# Designing an antibody against a halobacterial cupin

How does an antibody grip a surface crowded with carboxylates? This site on a cupin from Halobacteria presents aspartates and glutamates across its strands and loops, with a pair of arginines among them. Charged groups are well served by water, so a binder must replace the interactions it takes away.

Target sequence: MTLDAGEAVAAHDHPEREIVLYLIEGAIELTLDDEEYDLTAGDIVRFDGRREVSPRAIEPSVALILLAERSSD

Starting antibody Fv: VH: EVQLVESGGGLVKPGGSLRLSCAASGFTFSSTGMNWVRQAPGKGLEWVGRISSKSKGGPTDYAAPVKGRFTISRDDSKNTLYLQMNSLKSEDTAVYYCTTKRWDEAISELYIYWGQGTLVTVSS VL: QSVLTQPPSVSGAPGQRVTISCTGSSSNIGGGNLVYWYQQLPGTAPKLIIYGENYRPSGVPDRFSASKSGPSASLAITGLQAEDEADYYCQSRDDSLTEPRVFGTGTKVTVL

Predicted starting complex, target first:
Amino acid sequence: MTLDAGEAVAAHDHPEREIVLYLIEGAIELTLDDEEYDLTAGDIVRFDGRREVSPRAIEPSVALILLAERSSD
Amino acid sequence: EVQLVESGGGLVKPGGSLRLSCAASGFTFSSTGMNWVRQAPGKGLEWVGRISSKSKGGPTDYAAPVKGRFTISRDDSKNTLYLQMNSLKSEDTAVYYCTTKRWDEAISELYIYWGQGTLVTVSS
Amino acid sequence: QSVLTQPPSVSGAPGQRVTISCTGSSSNIGGGNLVYWYQQLPGTAPKLIIYGENYRPSGVPDRFSASKSGPSASLAITGLQAEDEADYYCQSRDDSLTEPRVFGTGTKVTVL
């Protein structure tokens, strides 16, 4: 995933998945439902795919996104 | 435990102003976006607006009927959300709720928290 | 202003199934936006009963279920009980106005 400064992905979910987001370069404000997180290069976030997610790049950003089969617990 | 408590409602004349407060506790308020929702007596729910915890470059959004008249703000040092209502109209008469959505990691569950509401009556 | 349209009322006898429609547009439900369902008992704040595809929060009976197709969503209540008598609202985002949230018009469920 590559985002330009100020670019945001509209809020969405990933049903039946666990998500790992690895920020390779840049800075992202990550919104999960109404909770908001500041990410910088090297940060890794894991979250449940039932959550509503919307990343917004503060500066040009490159992230790796892994969509894993959701565990039952 | 998460708590949201609205206050500041009351009777006000058309054209008047009122400021509502929402006191928050039991969670990290400074990293949480907040919403205002209203409900006119005997009517349905209506989203009023929201504020991000990231207060840079215009972190607020408003429903069209209130845009330009209502202002949402927050004071993270007091864990308090505000709604400044100006140029009030009779159609603004409603119970006003503050709400937020948070994930509980211990049980892997989404919760939507609501306060008890505060009544605003706009009447001559 | 975008709105999600619900029937004003539905009714059923105890033990029956009722459904509540929530009709939106391509800018909200039809655009793939998430749908939340709320129950509001008289004199109380709303309570979340369904989110995502069909996830029930803890304490919500499995007789509540939901689905969506295209621009519409549906809440089903099976085994209707007297305590289910309440107002029900759907909610989604609307992409046309920089992510404002929109509620449905509300449905009163009456248990006969």

All structures and binding outcomes here come from a model's predictions, not from measurement. Numbering runs sequentially along each chain. Antibody residues are marked heavy or light, and each trial is compared with the parent, the best design so far.

1. Heavy T100Y with light Y55E leaves predicted binding about the same. Heavy Tyr100 in CDR-H3 rests against target Asp34, which threonine only grazes, and light Glu55 in CDR-L2 adds a salt bridge to the existing contact with target Arg50. Other charge pairs form too, but heavy Arg102 loses target Glu35, so gains and losses may cancel. Neither edit is kept.

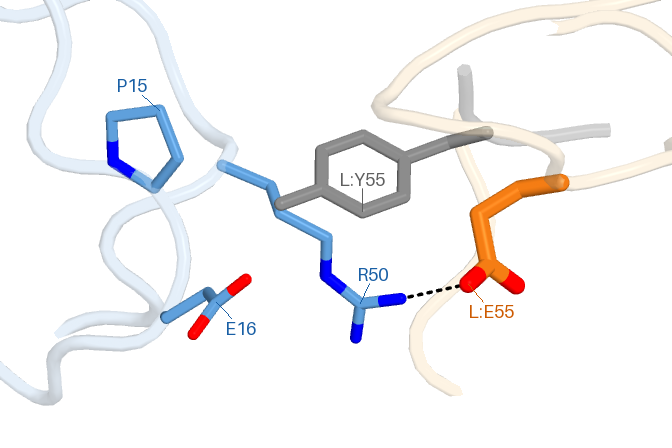
Light Y55E beside target Pro15, Glu16 and Arg50, with the old side chain gray, the new one orange and target residues blue. Here and below, any dashes link polar atoms that lie close in one sampled model; the text goes by what most predictions agree on, which may be fewer bonds.

2. Heavy K101R is expected to help. Lysine at this CDR-H3 position already hydrogen-bonds to target Asp34 through the backbone and pairs with target Glu52. Arginine preserves this, adding a salt bridge to Asp34 and a hydrogen bond to the backbone of target Asp33. Its broad guanidinium group may suit the clustered acceptors better than lysine's single amine. This design becomes the parent.

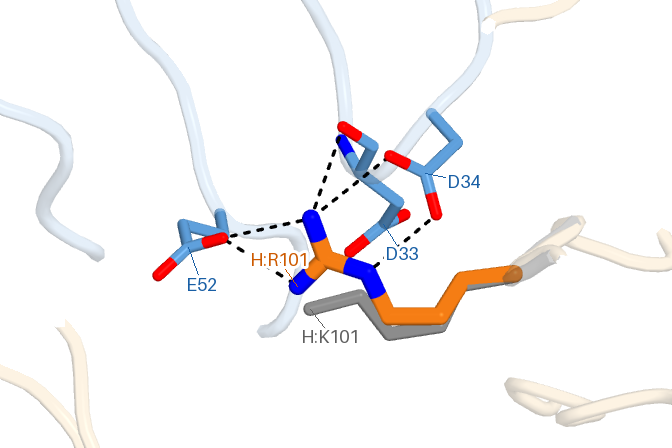
Heavy K101R with target Asp33, Asp34 and Glu52.

3. Heavy R102G is expected to be a much weaker binder. Arginine lies against target Glu35 and forms a salt bridge with it, whereas glycine hardly reaches it. Neighboring heavy Arg101 also loses its main-chain pairing with target Asp34, suggesting a loosened CDR-H3. The parent stays.

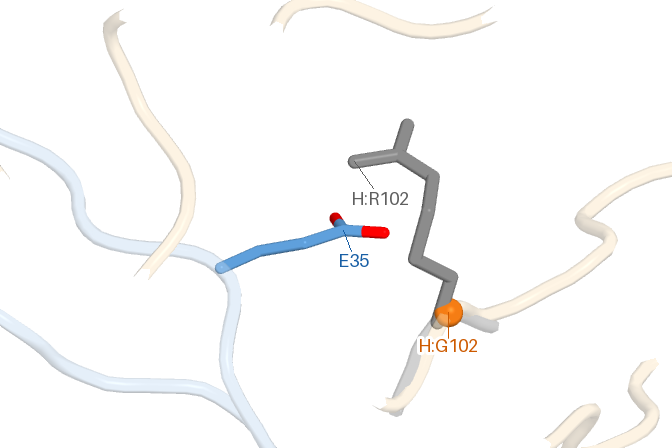
Heavy R102G with target Glu35.

4. With heavy S53D and light G52S, predicted binding is essentially unchanged. In CDR-H2, aspartate trades serine's side-chain hydrogen bond to target Glu36 for a close approach of like charges. In CDR-L2, the new serine hydrogen-bonds to target Asp13 and touches target Arg50. One edit may offset the other, and neither is retained.

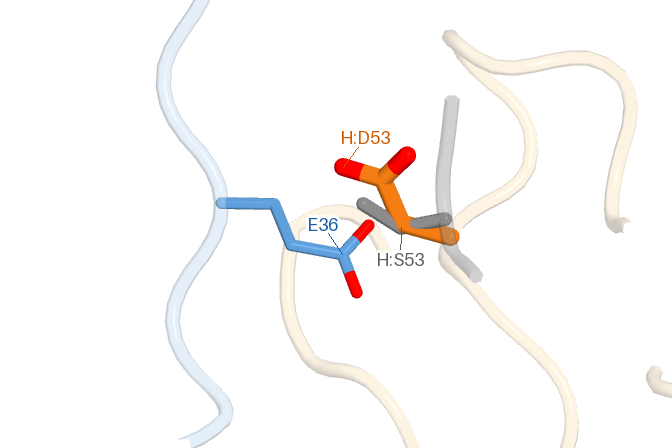
Heavy S53D with target Glu36.

5. Heavy R101T is expected to make little difference. Threonine gives up the salt bridges to target Asp34 and Glu52 but keeps the backbone hydrogen bonds to Asp34, while light Arg93 pairs with Glu52. Positive charge at heavy 101 thus seems dispensable, and the contacts do not fully explain why arginine beats lysine yet ties with threonine. Arginine remains.

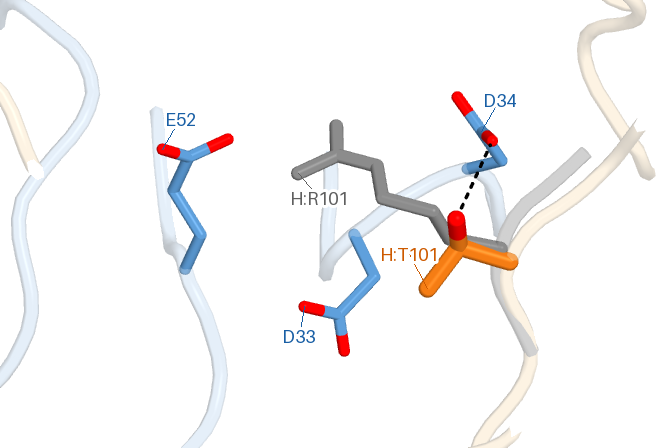
Heavy R101T with target Asp33, Asp34 and Glu52.

6. Heavy T32L/K54H is expected to bind about as well as the parent. Leucine in CDR-H1 reaches target Glu35, and histidine in CDR-H2 replaces lysine's salt bridge to target Asp38 with hydrogen bonds to Asp38 and target Thr31. Heavy Arg102 loses its salt bridge, and heavy Arg101 its main-chain pairing. The exchange appears even, and the edits are dropped.

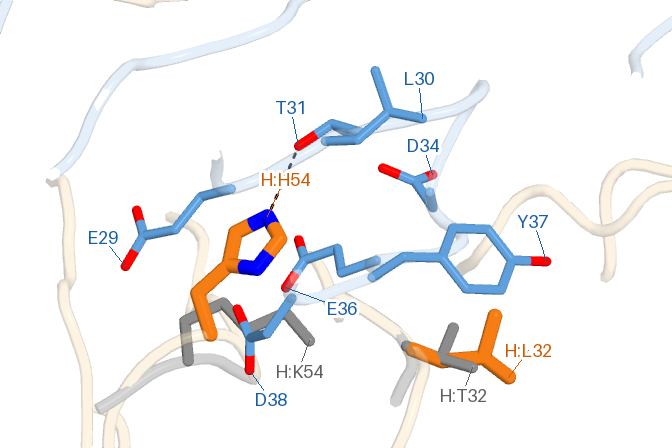
Heavy T32L/K54H with target Glu29, Thr31, Asp34, Glu36, Tyr37 and Asp38.

7. Predicted binding is stronger with heavy K56R. Lysine at this CDR-H2 position has no lasting contact. Arginine forms salt bridges with target Glu36 and Asp38, lies against Glu29, and hydrogen-bonds to Thr31 and the backbones of Leu30 and Tyr37. Heavy Ser55 also engages Asp38. Since the charge is unchanged, the gain probably comes from arginine's reach and its ability to donate hydrogen bonds in several directions. The edit carries forward.

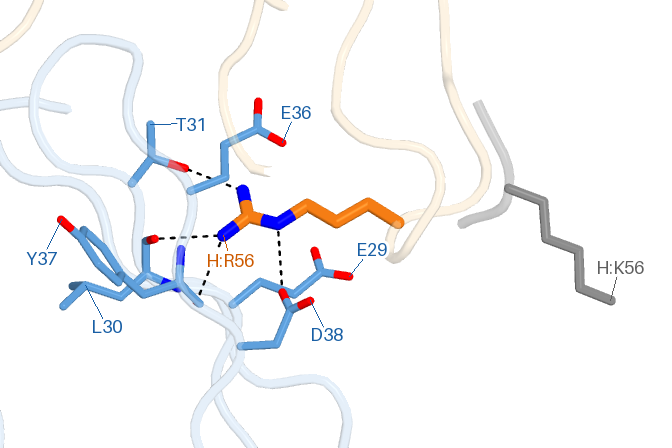
Heavy K56R with target Glu29, Leu30, Thr31, Glu36, Tyr37 and Asp38, the old binder laid onto the new pose.

8. Light Y36R is expected to hurt. The CDR-L1 tyrosine only brushes target Asp33 and Glu52, while arginine makes salt bridges with Asp34 and Glu52. However, heavy Ser31, Gly33 and Ser53 lose their backbone hydrogen bonds to target Glu36 and Asp34. The new charge pairs may come at the cost of the heavy chain's seating, and tyrosine stays.

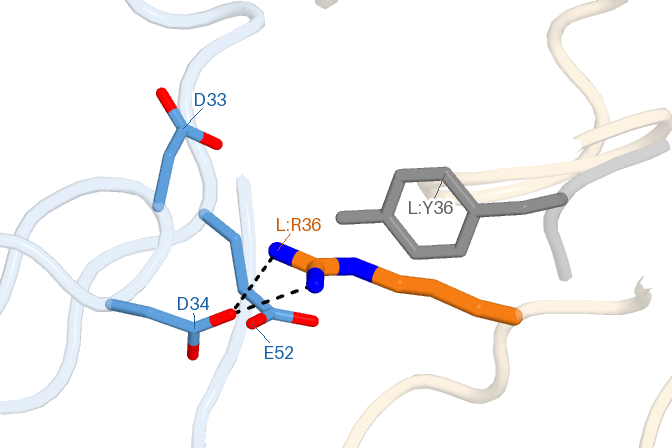
Light Y36R with target Asp33, Asp34 and Glu52.

9. Heavy S108G leaves predicted binding much as it was. This CDR-H3 residue holds target Arg50 through a backbone hydrogen bond, which glycine also makes, so the serine hydroxyl appears to add little. The parent is unchanged.

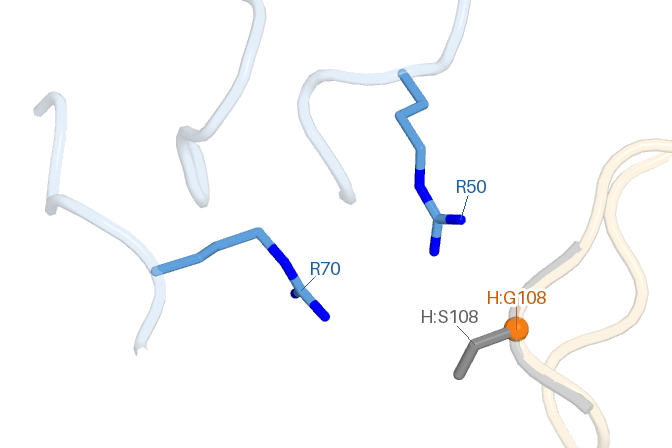
Heavy S108G with target Arg50 and Arg70.

10. For heavy R102F, predicted binding is far weaker. Phenylalanine cannot form arginine's salt bridge and scarcely meets target Glu35. Heavy Ser55 and Arg56 also lose hydrogen bonds in CDR-H2. Bulk seems no substitute for a long, charged side chain here. The salt bridge alone may not be the whole reason, since trials 1 and 6 lose it without a net penalty. Arginine stays.

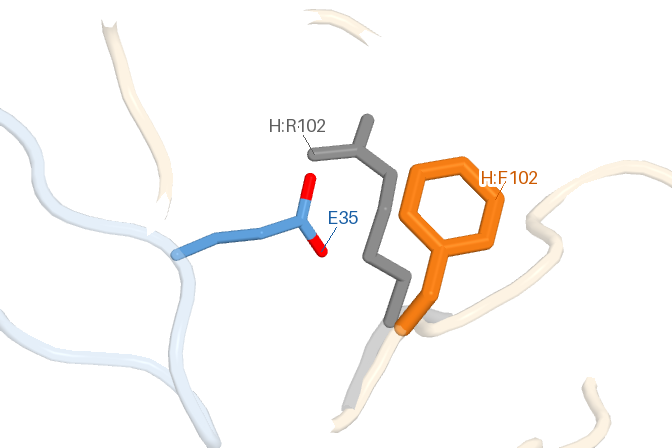
Heavy R102F with target Glu35.

11. Heavy W103N is expected to hurt severely. The CDR-H3 tryptophan lies against target Asp48, Arg50 and Arg51, with a backbone hydrogen bond to Glu35. The asparagine variant cannot be placed reliably on the target, so its contacts are unknown. A broad aromatic ring suits arginine side chains and plausibly anchors the loop in a way a small amide cannot. The edit is discarded.

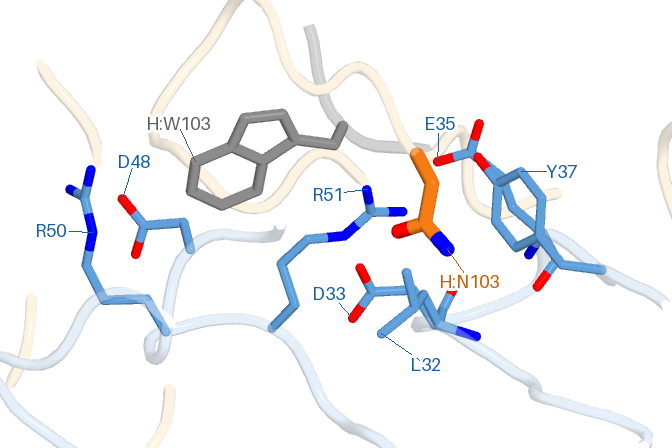
Heavy W103N laid onto the parent's pose, with target Glu35, Asp48, Arg50 and Arg51 among the residues drawn.

12. Light G52R is expected to be a weaker binder. Glycine is barely in reach of target Asp13, while arginine forms a salt bridge with it and presses against target Arg50. Light Tyr51 loses its contact with Arg50, and heavy Arg101 its main-chain pairing. Crowding or repulsion near Arg50 may be responsible, as the smaller, neutral serine is tolerated in trial 4's pair. Glycine remains.

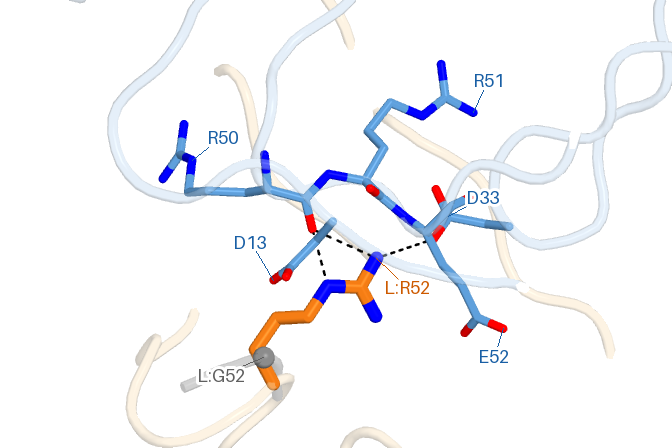
Light G52R with target Asp13, Asp33, Arg50, Arg51 and Glu52.

13. Heavy T100S has little effect on predicted binding. Both side chains only skim target Asp34, so threonine's extra methyl group probably matters little. The edit is not adopted.

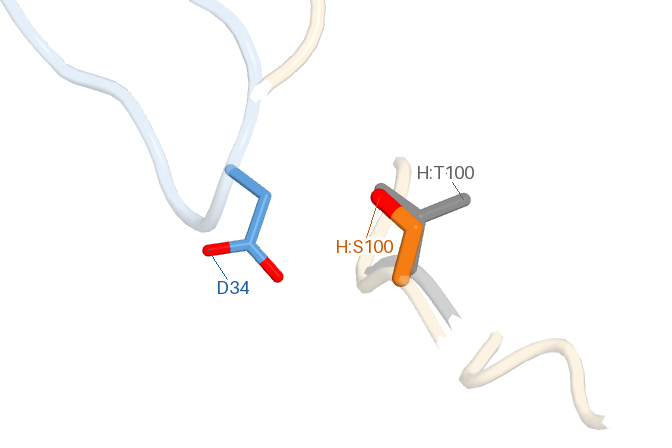
Heavy T100S with target Asp34.

14. Heavy S108A is expected to neither help nor hurt. Like serine and glycine, alanine keeps the backbone hydrogen bond to target Arg50, again suggesting that the main chain does the work. Serine stays.

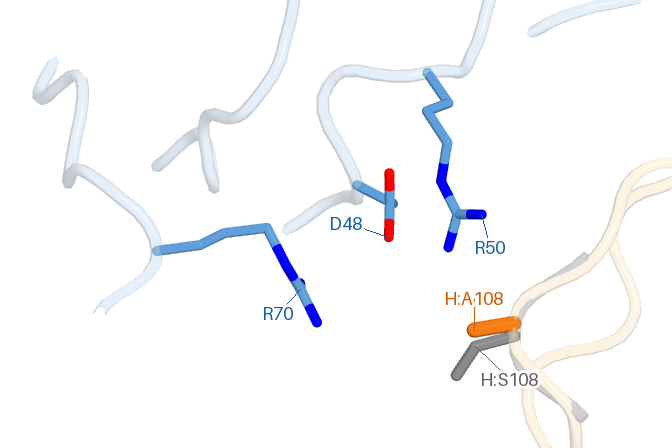
Heavy S108A with target Asp48, Arg50 and Arg70.

15. Predicted binding is weaker with light Y36A. Alanine loses even tyrosine's faint contact with the target, and heavy Arg101 shifts its salt bridge from target Asp34 to Asp33, losing its hydrogen bond to the Asp33 backbone. With both arginine and alanine faring worse, tyrosine may serve to position the neighboring heavy-chain loops. It is retained.

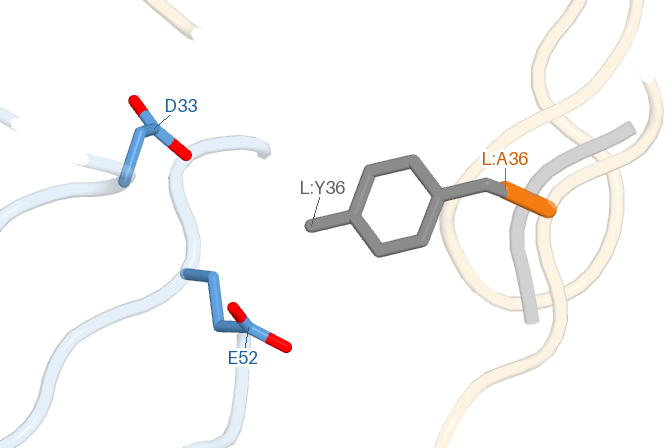
Light Y36A with target Asp33 and Glu52.

16. Heavy Y111R with light L34I is expected to help. Neither tyrosine nor arginine at heavy 111 in CDR-H3 contacts the target steadily, and isoleucine in CDR-L1 meets target Asp13 and Glu52 just as leucine does. Nearby, light Tyr55 gains a hydrogen bond to Asp13, and light Tyr51 exchanges its packing against target Arg50 for a hydrogen bond to that residue's backbone. Subtle repositioning or longer-range attraction could contribute, but neither edit can be credited alone. Both are kept.

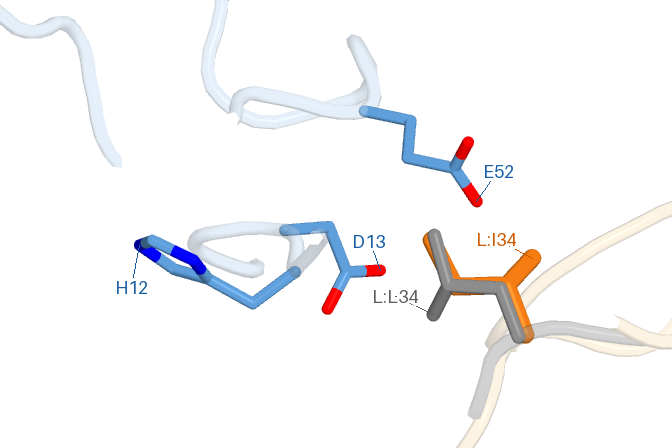
Light L34I with target His12, Asp13 and Glu52.

The best design combines heavy K56R/K101R/Y111R with light L34I. Its interface is modelled with confidence, and it is expected to be a far stronger binder than the starting antibody.

Final sequence: VH: EVQLVESGGGLVKPGGSLRLSCAASGFTFSSTGMNWVRQAPGKGLEWVGRISSKSRGGPTDYAAPVKGRFTISRDDSKNTLYLQMNSLKSEDTAVYYCTTRRWDEAISELRIYWGQGTLVTVSS VL: QSVLTQPPSVSGAPGQRVTISCTGSSSNIGGGNIVYWYQQLPGTAPKLIIYGENYRPSGVPDRFSASKSGPSASLAITGLQAEDEADYYCQSRDDSLTEPRVFGTGTKVTVL

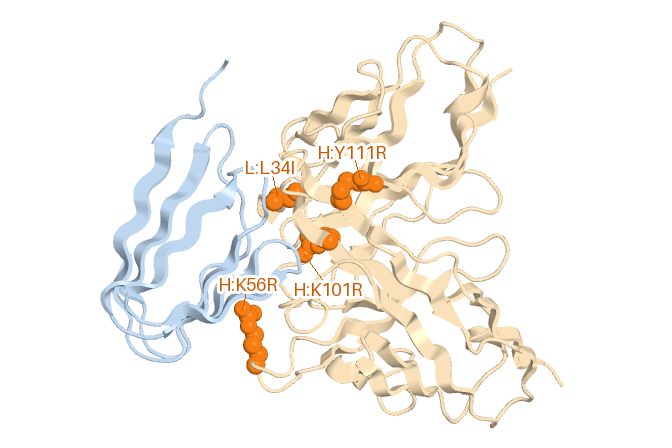
The final complex, with the target pale blue, the binder pale orange and side chains that differ from the start as orange spheres.

For this target, the predictions favor arginine at heavy 56, spanning target Glu36 and Asp38, arginine at heavy 102 against Glu35, and a large aromatic, tryptophan, at heavy 103 against Asp48, Arg50 and Arg51. Backbone hydrogen bonds from heavy 31, 33, 53 and 101 hold target Asp34 and Glu36. Heavy 101 does better with arginine than lysine, though threonine also serves, and heavy 100 and 108 accept small substitutes. On the light chain, the predictions favor tyrosine at 36 and a small residue at 52. They argue against removing heavy Arg102 or Trp103, and against adding positive charge wherever an acid is in reach: a new salt bridge can accompany weaker predicted binding when existing backbone hydrogen bonds are lost.